Recognition of an HTH LysR-type domain-containing protein by a nanobody

Target, an HTH LysR-type domain-containing protein from Eubacteriales (possibly a single domain of it): MENNLKVKIRIHLFTNSKCYGPGIQEVLEKVDTFGSLRSAAADMNMAYSKAWKMVKTCEESLGFKLLISSTGGKNGGGAHLTDEARMFMEAYNQYCCEVIAFSEKLLEKKFGFYKNN

Starting binder, a 115-residue nanobody: EVQLVESGGGLVQAGESLRLSCAASGSISSFYLTGWYRQPPGKQREGVAAINMLNKAYYAESVKGRFAISKANAKNTVYLQMNSLRPEDTAVYYCKVRAGGRTYWGQGTQVTVSS

The predicted pose of the binder on its target:
């Protein structure tokens, strides 16, 4: 049985207030995949109004739009990401990946003595 | 320039499995949010599964528990394992890759599931 020490990191970005973290990232990734905020919210077991407010609050903090509504479809409106959202999401993913990779190296360096031998 | 080649489609019977591959040619430093979409006959293209850089995967409700997305970064390849296939899974399957701030689509691979 393996008993290794592990680290978990959640990264939140701020301007004047907390505006971007794992929650909003997941919402946006699901919108990109499934085509609507309603579908993304349902998949996260989140009320649609809560997801909408989360997005709007984040847009206010960042100073640009994250979603553009597709109006007038037969099945109601959908949503798609703005170019700014795509850039921010991809930068956030890369940032998290690099921080986690570094933290894992540092964990081994600082806690290597913990190995369950 | 990124070019995508899907493979692994074909004709199978209900209950069988297929594994789709999407190989990217050219230089890609990283995949950001990549996934699989399908277009059933006479219907709109729909998202099936996606995976981000942190290996978090998302699935359409209709495929949860049956399909699994994965990637091999060293091979610039994204996979879709499709188990317990049903006739309603019949579609052209497309991979979508985001790299370098751009979206790339494959040409598609046909999956046909007969009962």
């Amino acid at each position: 049985m393996e008993n290794n020490l592990k680290v978990k990191i959640r990264i939140h970005l701020f301007t004047n207030s907390k505006c971007y973290g794992p929650g909003i990232q997941e919402v946006l990734e699901k919108v990109d995949t499934f085509g609507s905020l309603r579908s993304a919210a349902a998949d996260m077991n989140m009320a649609y109004s809560k997801a909408w407010k989360m997005v709007k609050t984040c847009e206010e903090s960042l100073g640009f739009k994250l979603l553009i509504s597709s109006t007038g479809g037969k099945n109601g409106g959908g949503a798609h990401l703005t170019d700014e959202a795509r850039m921010f999401m991809e930068a956030y993913n890369q940032y998290c990946c690099e921080v986690i990779a570094f933290s894992e190296k540092l964990l081994e360096k600082k806690f290597g003595f913990y190995k369950n031998n | 320039e990124v070019q995508l080649v899907e493979s692994g489609g074909g004709l199978v019977q209900a209950g069988e499995s297929l594994r789709l591959s999407c190989a990217a040619s050219g230089s890609i430093s990283s995949f950001y949010l990549t996934g699989w979409y399908r277009q059933p006959p006479g219907k709109q293209r729909e998202g099936v599964a996606a995976i981000n850089m942190l290996n978090k995967a998302y699935y359409a409700e209709s495929v949860k528990g049956r399909f699994a997305i994965s990637k091999a970064n060293a091979k610039n390849t994204v996979y879709l394992q499709m188990n317990s296939l049903r006739p309603e899974d019949t579609a052209v399957y497309y991979c979508k890759v985001r790299a370098g701030g751009r979206t790339y689509w494959g040409q598609g691979t046909q999956v046909t599931v007969s009962s």

The site was largely helical and rich in acidic side chains. On one part, binder N52 and Y58 hydrogen-bonded to target E29, while binder L33, Y37 and A50 covered target D32 and T33. Binder K56, K64 and K96 formed salt bridges with target E26, D43 and D32, respectively. On the other part, binder Y32, M53, L54 and R98 met the target surface from R86 to C97.

Residues are numbered sequentially along each chain, not by an antibody convention. All structures and outcomes were computed, with each verdict resting on a predicted interface and none on an experiment.

Trial 1. The CDR1 replacement I28T gave a predicted gain over the starting binder. Neither residue made steady contact with the target, so the effect was presumably indirect. Binder Y32 acquired hydrogen bonds to target Q25 and E29, and binder K96 no longer lay near the like charge of target R86, although binder R98 lost its salt bridge to target E90. The variant became the parent sequence, the best design so far and the basis for subsequent replacements.

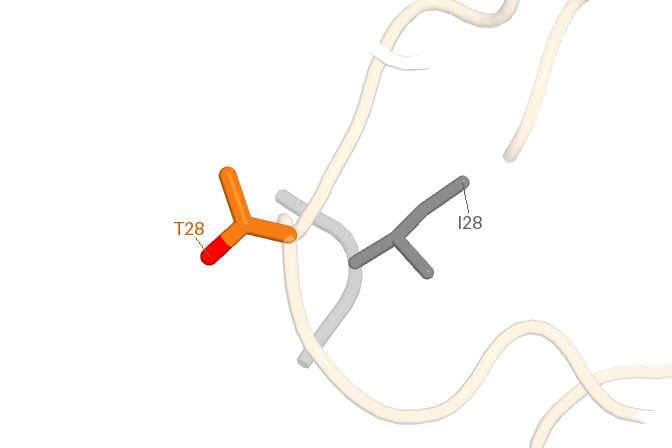
Binder I28T, with the old side chain gray and the new one orange; target residues, blue in close-ups, are too distant to appear here. Throughout, dashed lines are the polar contacts of just the one model drawn; only those that persist from model to model count as bonds in the text.

Trial 2. M53F, in CDR2, was computed to be strongly unfavorable. Methionine had rested against target N93, Q94 and C97, with a backbone hydrogen bond to N93. Phenylalanine lost that bond and the Q94 contact, and binder Y32 lost its bonds to target Q25 and E29. A rigid ring probably followed this surface less well than a flexible chain.

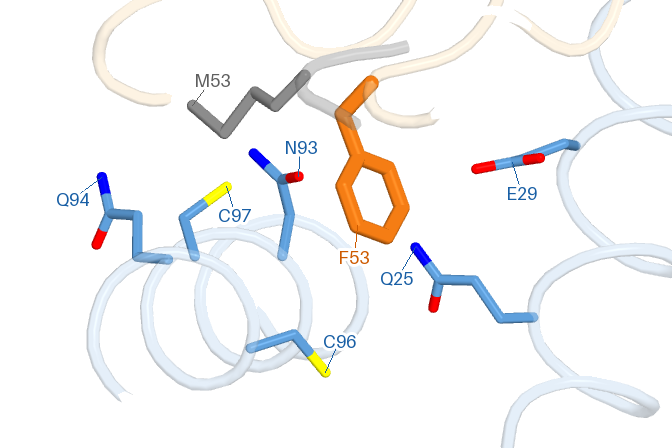
Binder M53F with target N93, Q94, C96 and C97.

Trial 3. With Y32I in CDR1, predicted affinity fell sharply. Tyrosine had spanned both parts of the site, hydrogen-bonding to target Q25 and E29 while lying against M89, E90 and N93. Isoleucine reached only target E90, N93 and Q94, suggesting that a short, branched side chain could not stand in for the broad aromatic one.

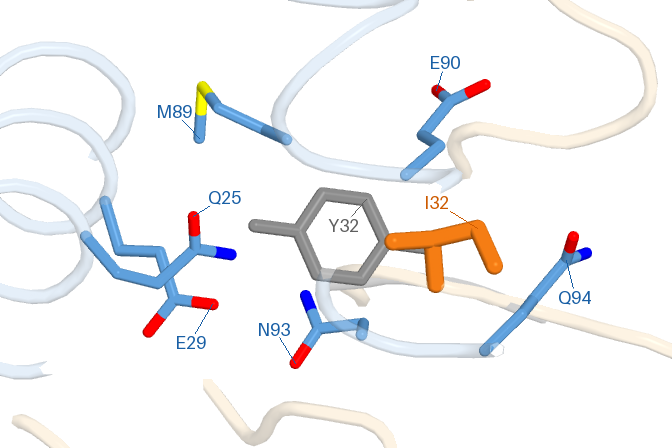
Binder Y32I among target Q25, E29, M89, E90, N93 and Q94.

Trial 4. M53Y+G101R, in CDR2 and CDR3, produced a large predicted loss. Binder Y53 reached target Q25 but gave up Q94 and the backbone bond to N93. Binder R101 touched target M87, whereas the glycine backbone had bonded to E90. The replacements were not separated, but the changes resembled those of M53F, including the loss of the hydrogen bonds from binder Y32.

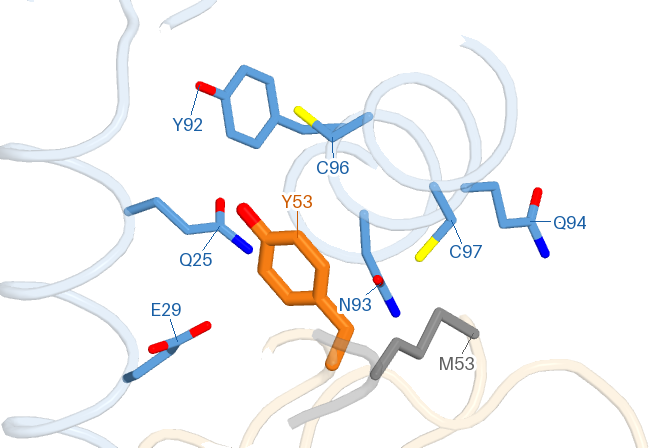
Binder M53Y with target Q25, N93, Q94 and C97.

Trial 5. The predicted effect of R98Y, in CDR3, was negative. Arginine had formed a salt bridge with target D32, though it lay near the positive charge of target R86. Tyrosine leaned on target R86 and E90 and left D32, and that missing polar link may have outweighed any relief from repulsion.

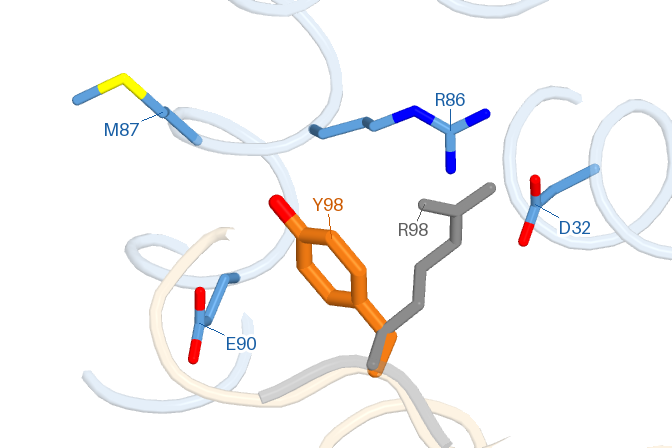
Binder R98Y beside target D32, R86, M87 and E90.

Trial 6. Y32I+Y58F, in CDR1 and CDR2, was computed to be highly unfavorable. Binder I32 again lacked the bonds to target Q25 and E29. Binder F58 stayed against target E29, K30 and F34 but lost E26 and, having no hydroxyl, the hydrogen bond to E29. Since Y32I alone had been very costly, the share due to Y58F was uncertain.

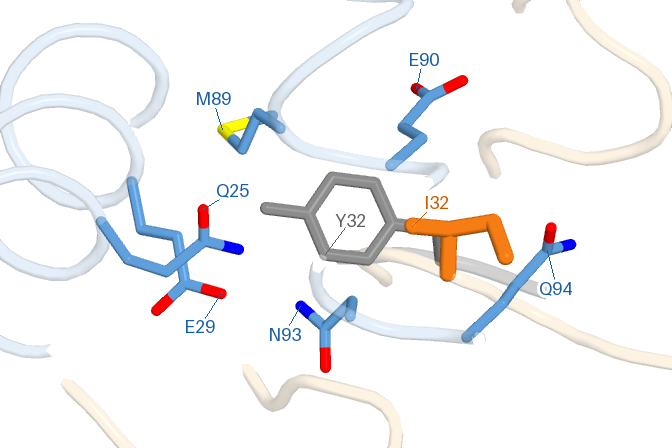
Binder Y32I with target Q25, E29, E90, N93 and Q94.

Trial 7. L33I, in CDR1, brought a large predicted loss. Leucine had touched target E29 and D32, while its isomer kept only E29. Binder Y37 also lost its hydrogen bond to the target D32 backbone and its contact with T33. Branching closer to the main chain apparently disturbed a close fit.

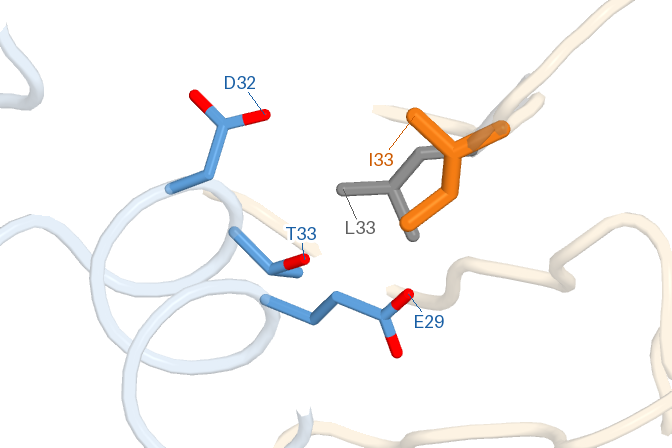
Binder L33I facing target E29, D32 and T33.

Trial 8. For N52F, in CDR2, the predicted effect was strongly negative. Asparagine had lain against target E29 and hydrogen-bonded to it. The variant could not be placed reliably, so its contacts were unknown, but a bulky ring without a hydrogen-bond donor would be expected to suit that carboxylate poorly.

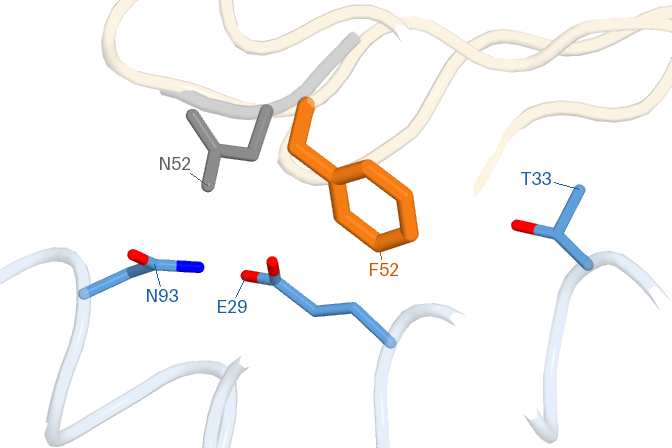
Binder N52F with target E29, T33 and N93.

Trial 9. Y58K+R98K, in CDR2 and CDR3, lowered predicted affinity greatly. In the parent sequence, Y58 had covered target E26, E29, K30 and F34, and binder R98 had paired with target D32. No dependable arrangement emerged for the variant. Removal of the aromatic ring was a plausible cause, although neither lysine was tested alone.

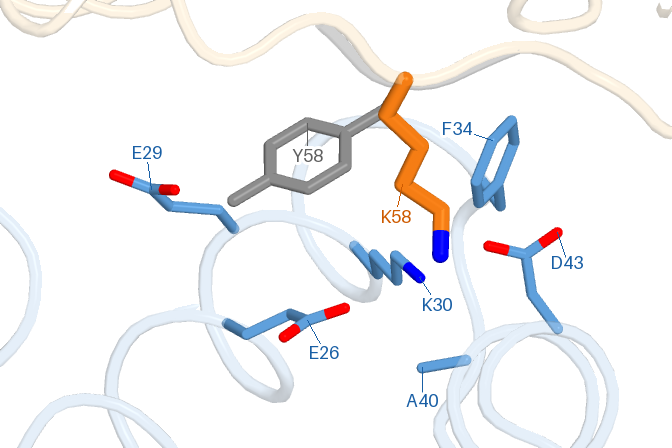
Binder Y58K, laid onto the earlier design's pose, with target E26, E29, K30 and F34.

Trial 10. The adjacent CDR1 replacements Y32K+L33R gave a large predicted loss. Binder R33 formed salt bridges with target E29 and D32, and binder K32 hydrogen-bonded to target Q94. However, most of the tyrosine's contacts disappeared, and binder Y37 and A50 came away from target T33. Complementary charge seemingly could not repay the lost packing.

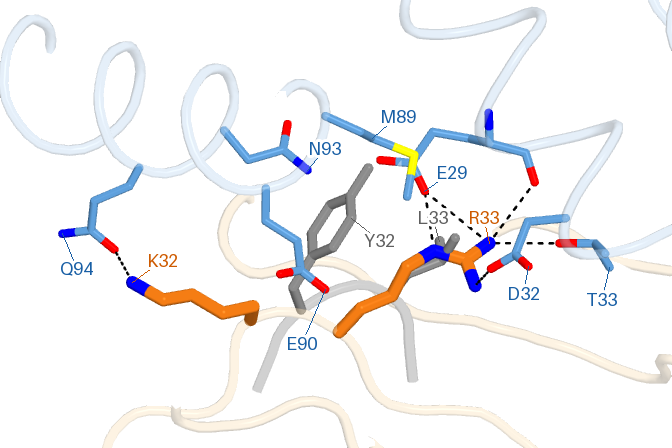
Binder Y32K+L33R with target E29, D32, T33, E90 and Q94.

Trial 11. N52T+Y58L, both in CDR2, was computed to be very unfavorable. Both original side chains had hydrogen-bonded to target E29; threonine has a shorter reach than asparagine, and leucine has no polar group. Those bonds may have been lost, but the modelled complex was too uncertain to show this or to apportion the effect.

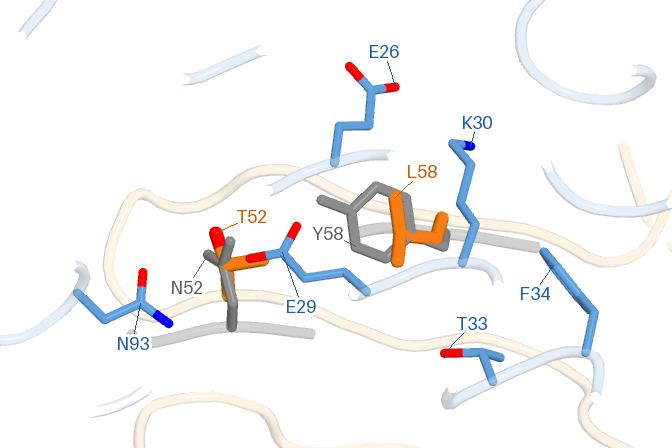
Binder N52T+Y58L with target E26, E29, K30, T33 and F34.

Trial 12. Predicted affinity fell steeply with A50I in CDR2. The alanine methyl group had sat against target T33, and the variant had no well-defined position on the target. There was probably too little room for a larger, branched side chain.

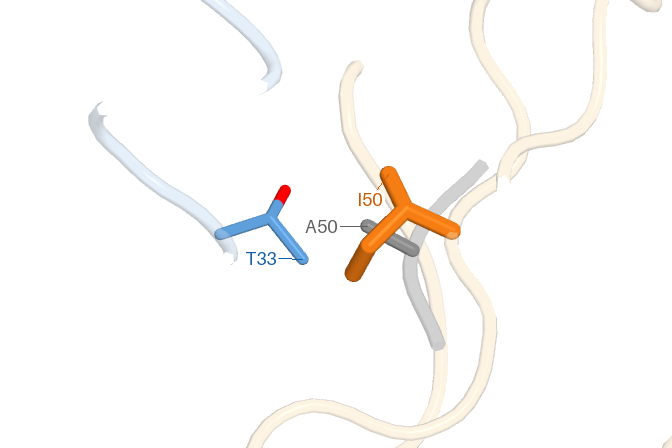
Binder A50I next to target T33.

Trial 13. S30N, in CDR1, was computed to be about neutral. Serine had only grazed target E90 and Q94, and asparagine made no lasting contact, as befits a position at the rim. The parent sequence still carried I28T alone.

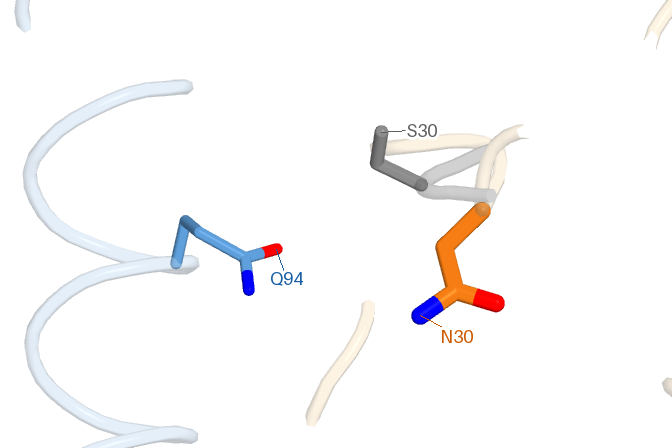
Binder S30N near target Q94.

Trial 14. L54E+R98F, in CDR2 and CDR3, had a negative predicted effect. Binder L54 had touched target C97, whereas glutamate found no steady partner, and neighboring M53 lost some of its contacts. Binder F98 lay against target L81 and R86 but, like Y98, lacked the polar link to target D32. Either replacement could have contributed.

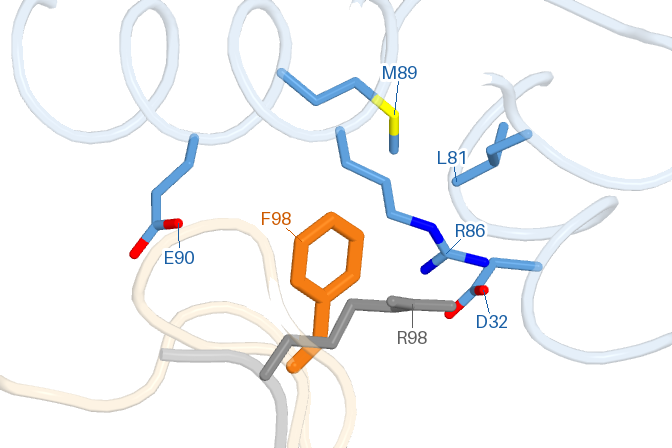
Binder R98F with target D32, L81, R86, M89 and E90.

Trial 15. N52D, in CDR2, led to a large predicted loss. Aspartate is close to asparagine in size, but it replaced a hydrogen-bond donor to target E29 with a negative charge. Repulsion was the likely explanation, though no trustworthy structure was available to confirm it.

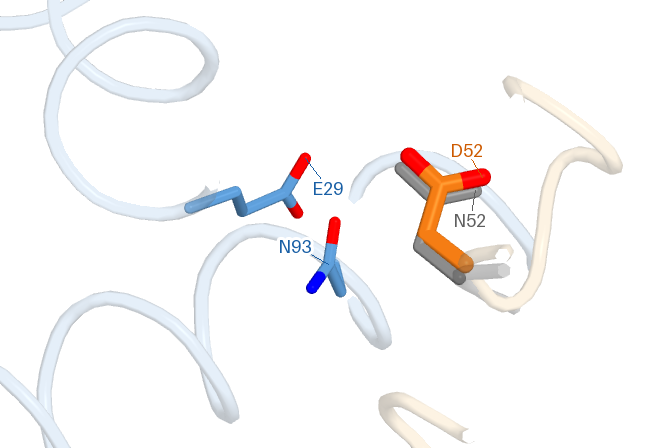
Binder N52D with target E29 and N93.

Trial 16. The computed effect of Y58E, in CDR2, was strongly negative. The variant's placement was unresolved. The replacement removed the ring that had rested on target K30 and F34, and presumably brought a carboxylate toward the acidic target residues E26 and E29.

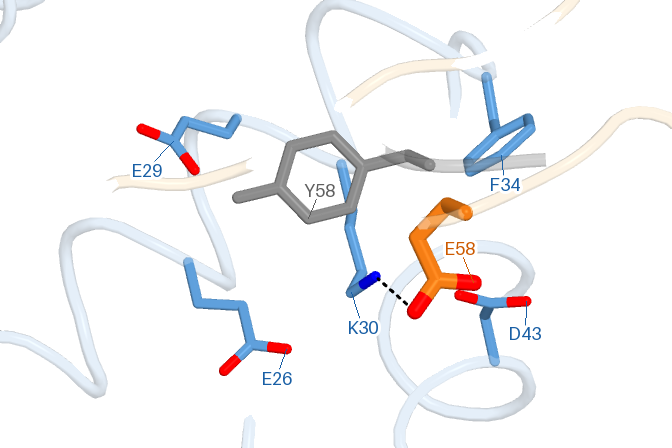
Binder Y58E with target E26, E29, K30, F34 and D43.

Trial 17. With Y32W+R98N, in CDR1 and CDR3, predicted affinity rose. Binder W32 gave up the tyrosine's bonds to target Q25 and E29 but lay along R86, M89, E90 and N93. Binder N98 hydrogen-bonded to target D32 and R86, and binder T103 gained a bond to R86. The indole plausibly preserved broad packing while the neutral amide held D32 without repelling R86. Neither replacement could be credited alone, and both entered the parent sequence.

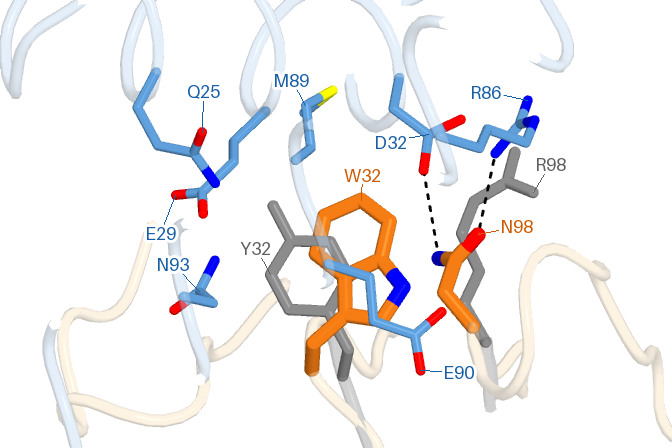
Binder Y32W+R98N with target E29, D32, R86, M89, E90 and N93.

Trial 18. Y59V, in CDR2, left predicted affinity essentially unchanged. Both residues made only marginal contact with target F34 and D43, so the ring apparently contributed little. The replacement was not retained.

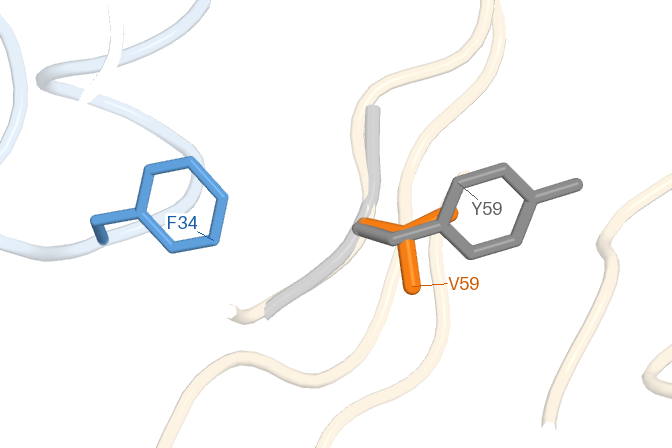
Binder Y59V near target F34.

Trial 19. G101A, in CDR3, was computed to be favorable. Glycine had made a backbone hydrogen bond to target E90; alanine instead rested against target D83 and M87, and the backbone of binder G100 bonded to E90. Binder W32 exchanged packing against target N93 for a backbone hydrogen bond, while binder N98 lost its bond to target R86. The added methyl group may have filled a small gap, and it was retained.

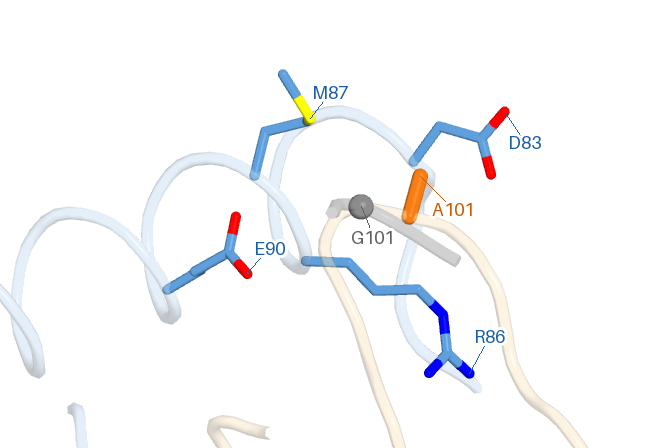
Binder G101A with target D83, R86, M87 and E90.

The best design overall was I28T+Y32W+R98N+G101A, with a confidently modelled interface and a large predicted gain over the starting binder.

Final sequence: EVQLVESGGGLVQAGESLRLSCAASGSTSSFWLTGWYRQPPGKQREGVAAINMLNKAYYAESVKGRFAISKANAKNTVYLQMNSLRPEDTAVYYCKVNAGARTYWGQGTQVTVSS

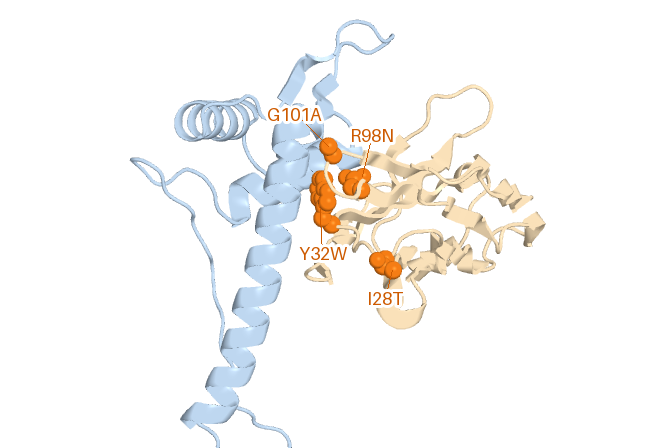
The whole final complex, with the target pale blue, the binder pale orange and the side chains that differ from the start as orange spheres.

The predictions favored a binder that met target E29 with neutral hydrogen-bond donors: asparagine at binder position 52 and tyrosine at 58, whose ring also covered target K30 and F34. Around target D32 and T33, shape appeared decisive, with leucine preferred at binder position 33 and a small alanine at 50, supported by framework Y37. Binder K56, K64 and K96 kept their salt bridges but were never varied.

Along the target surface from D83 to C97, the predictions favored a large aromatic residue at binder position 32, flexible methionine at 53 and alanine at 101, with leucine retained at 54. Position 98 did best with a polar group that reached target D32, notably asparagine in combination with binder W32. Threonine at binder position 28 helped without direct contact, while 30 and 59 tolerated the changes tried.

The predictions disfavored acidic residues at binder positions 52 and 58, added bulk at 50 and 52, isoleucine at 32 or 33, and aromatic rings at 53 and 98. Even on this acidic site, added positive charge was computed to be unfavorable where it came at the expense of close packing.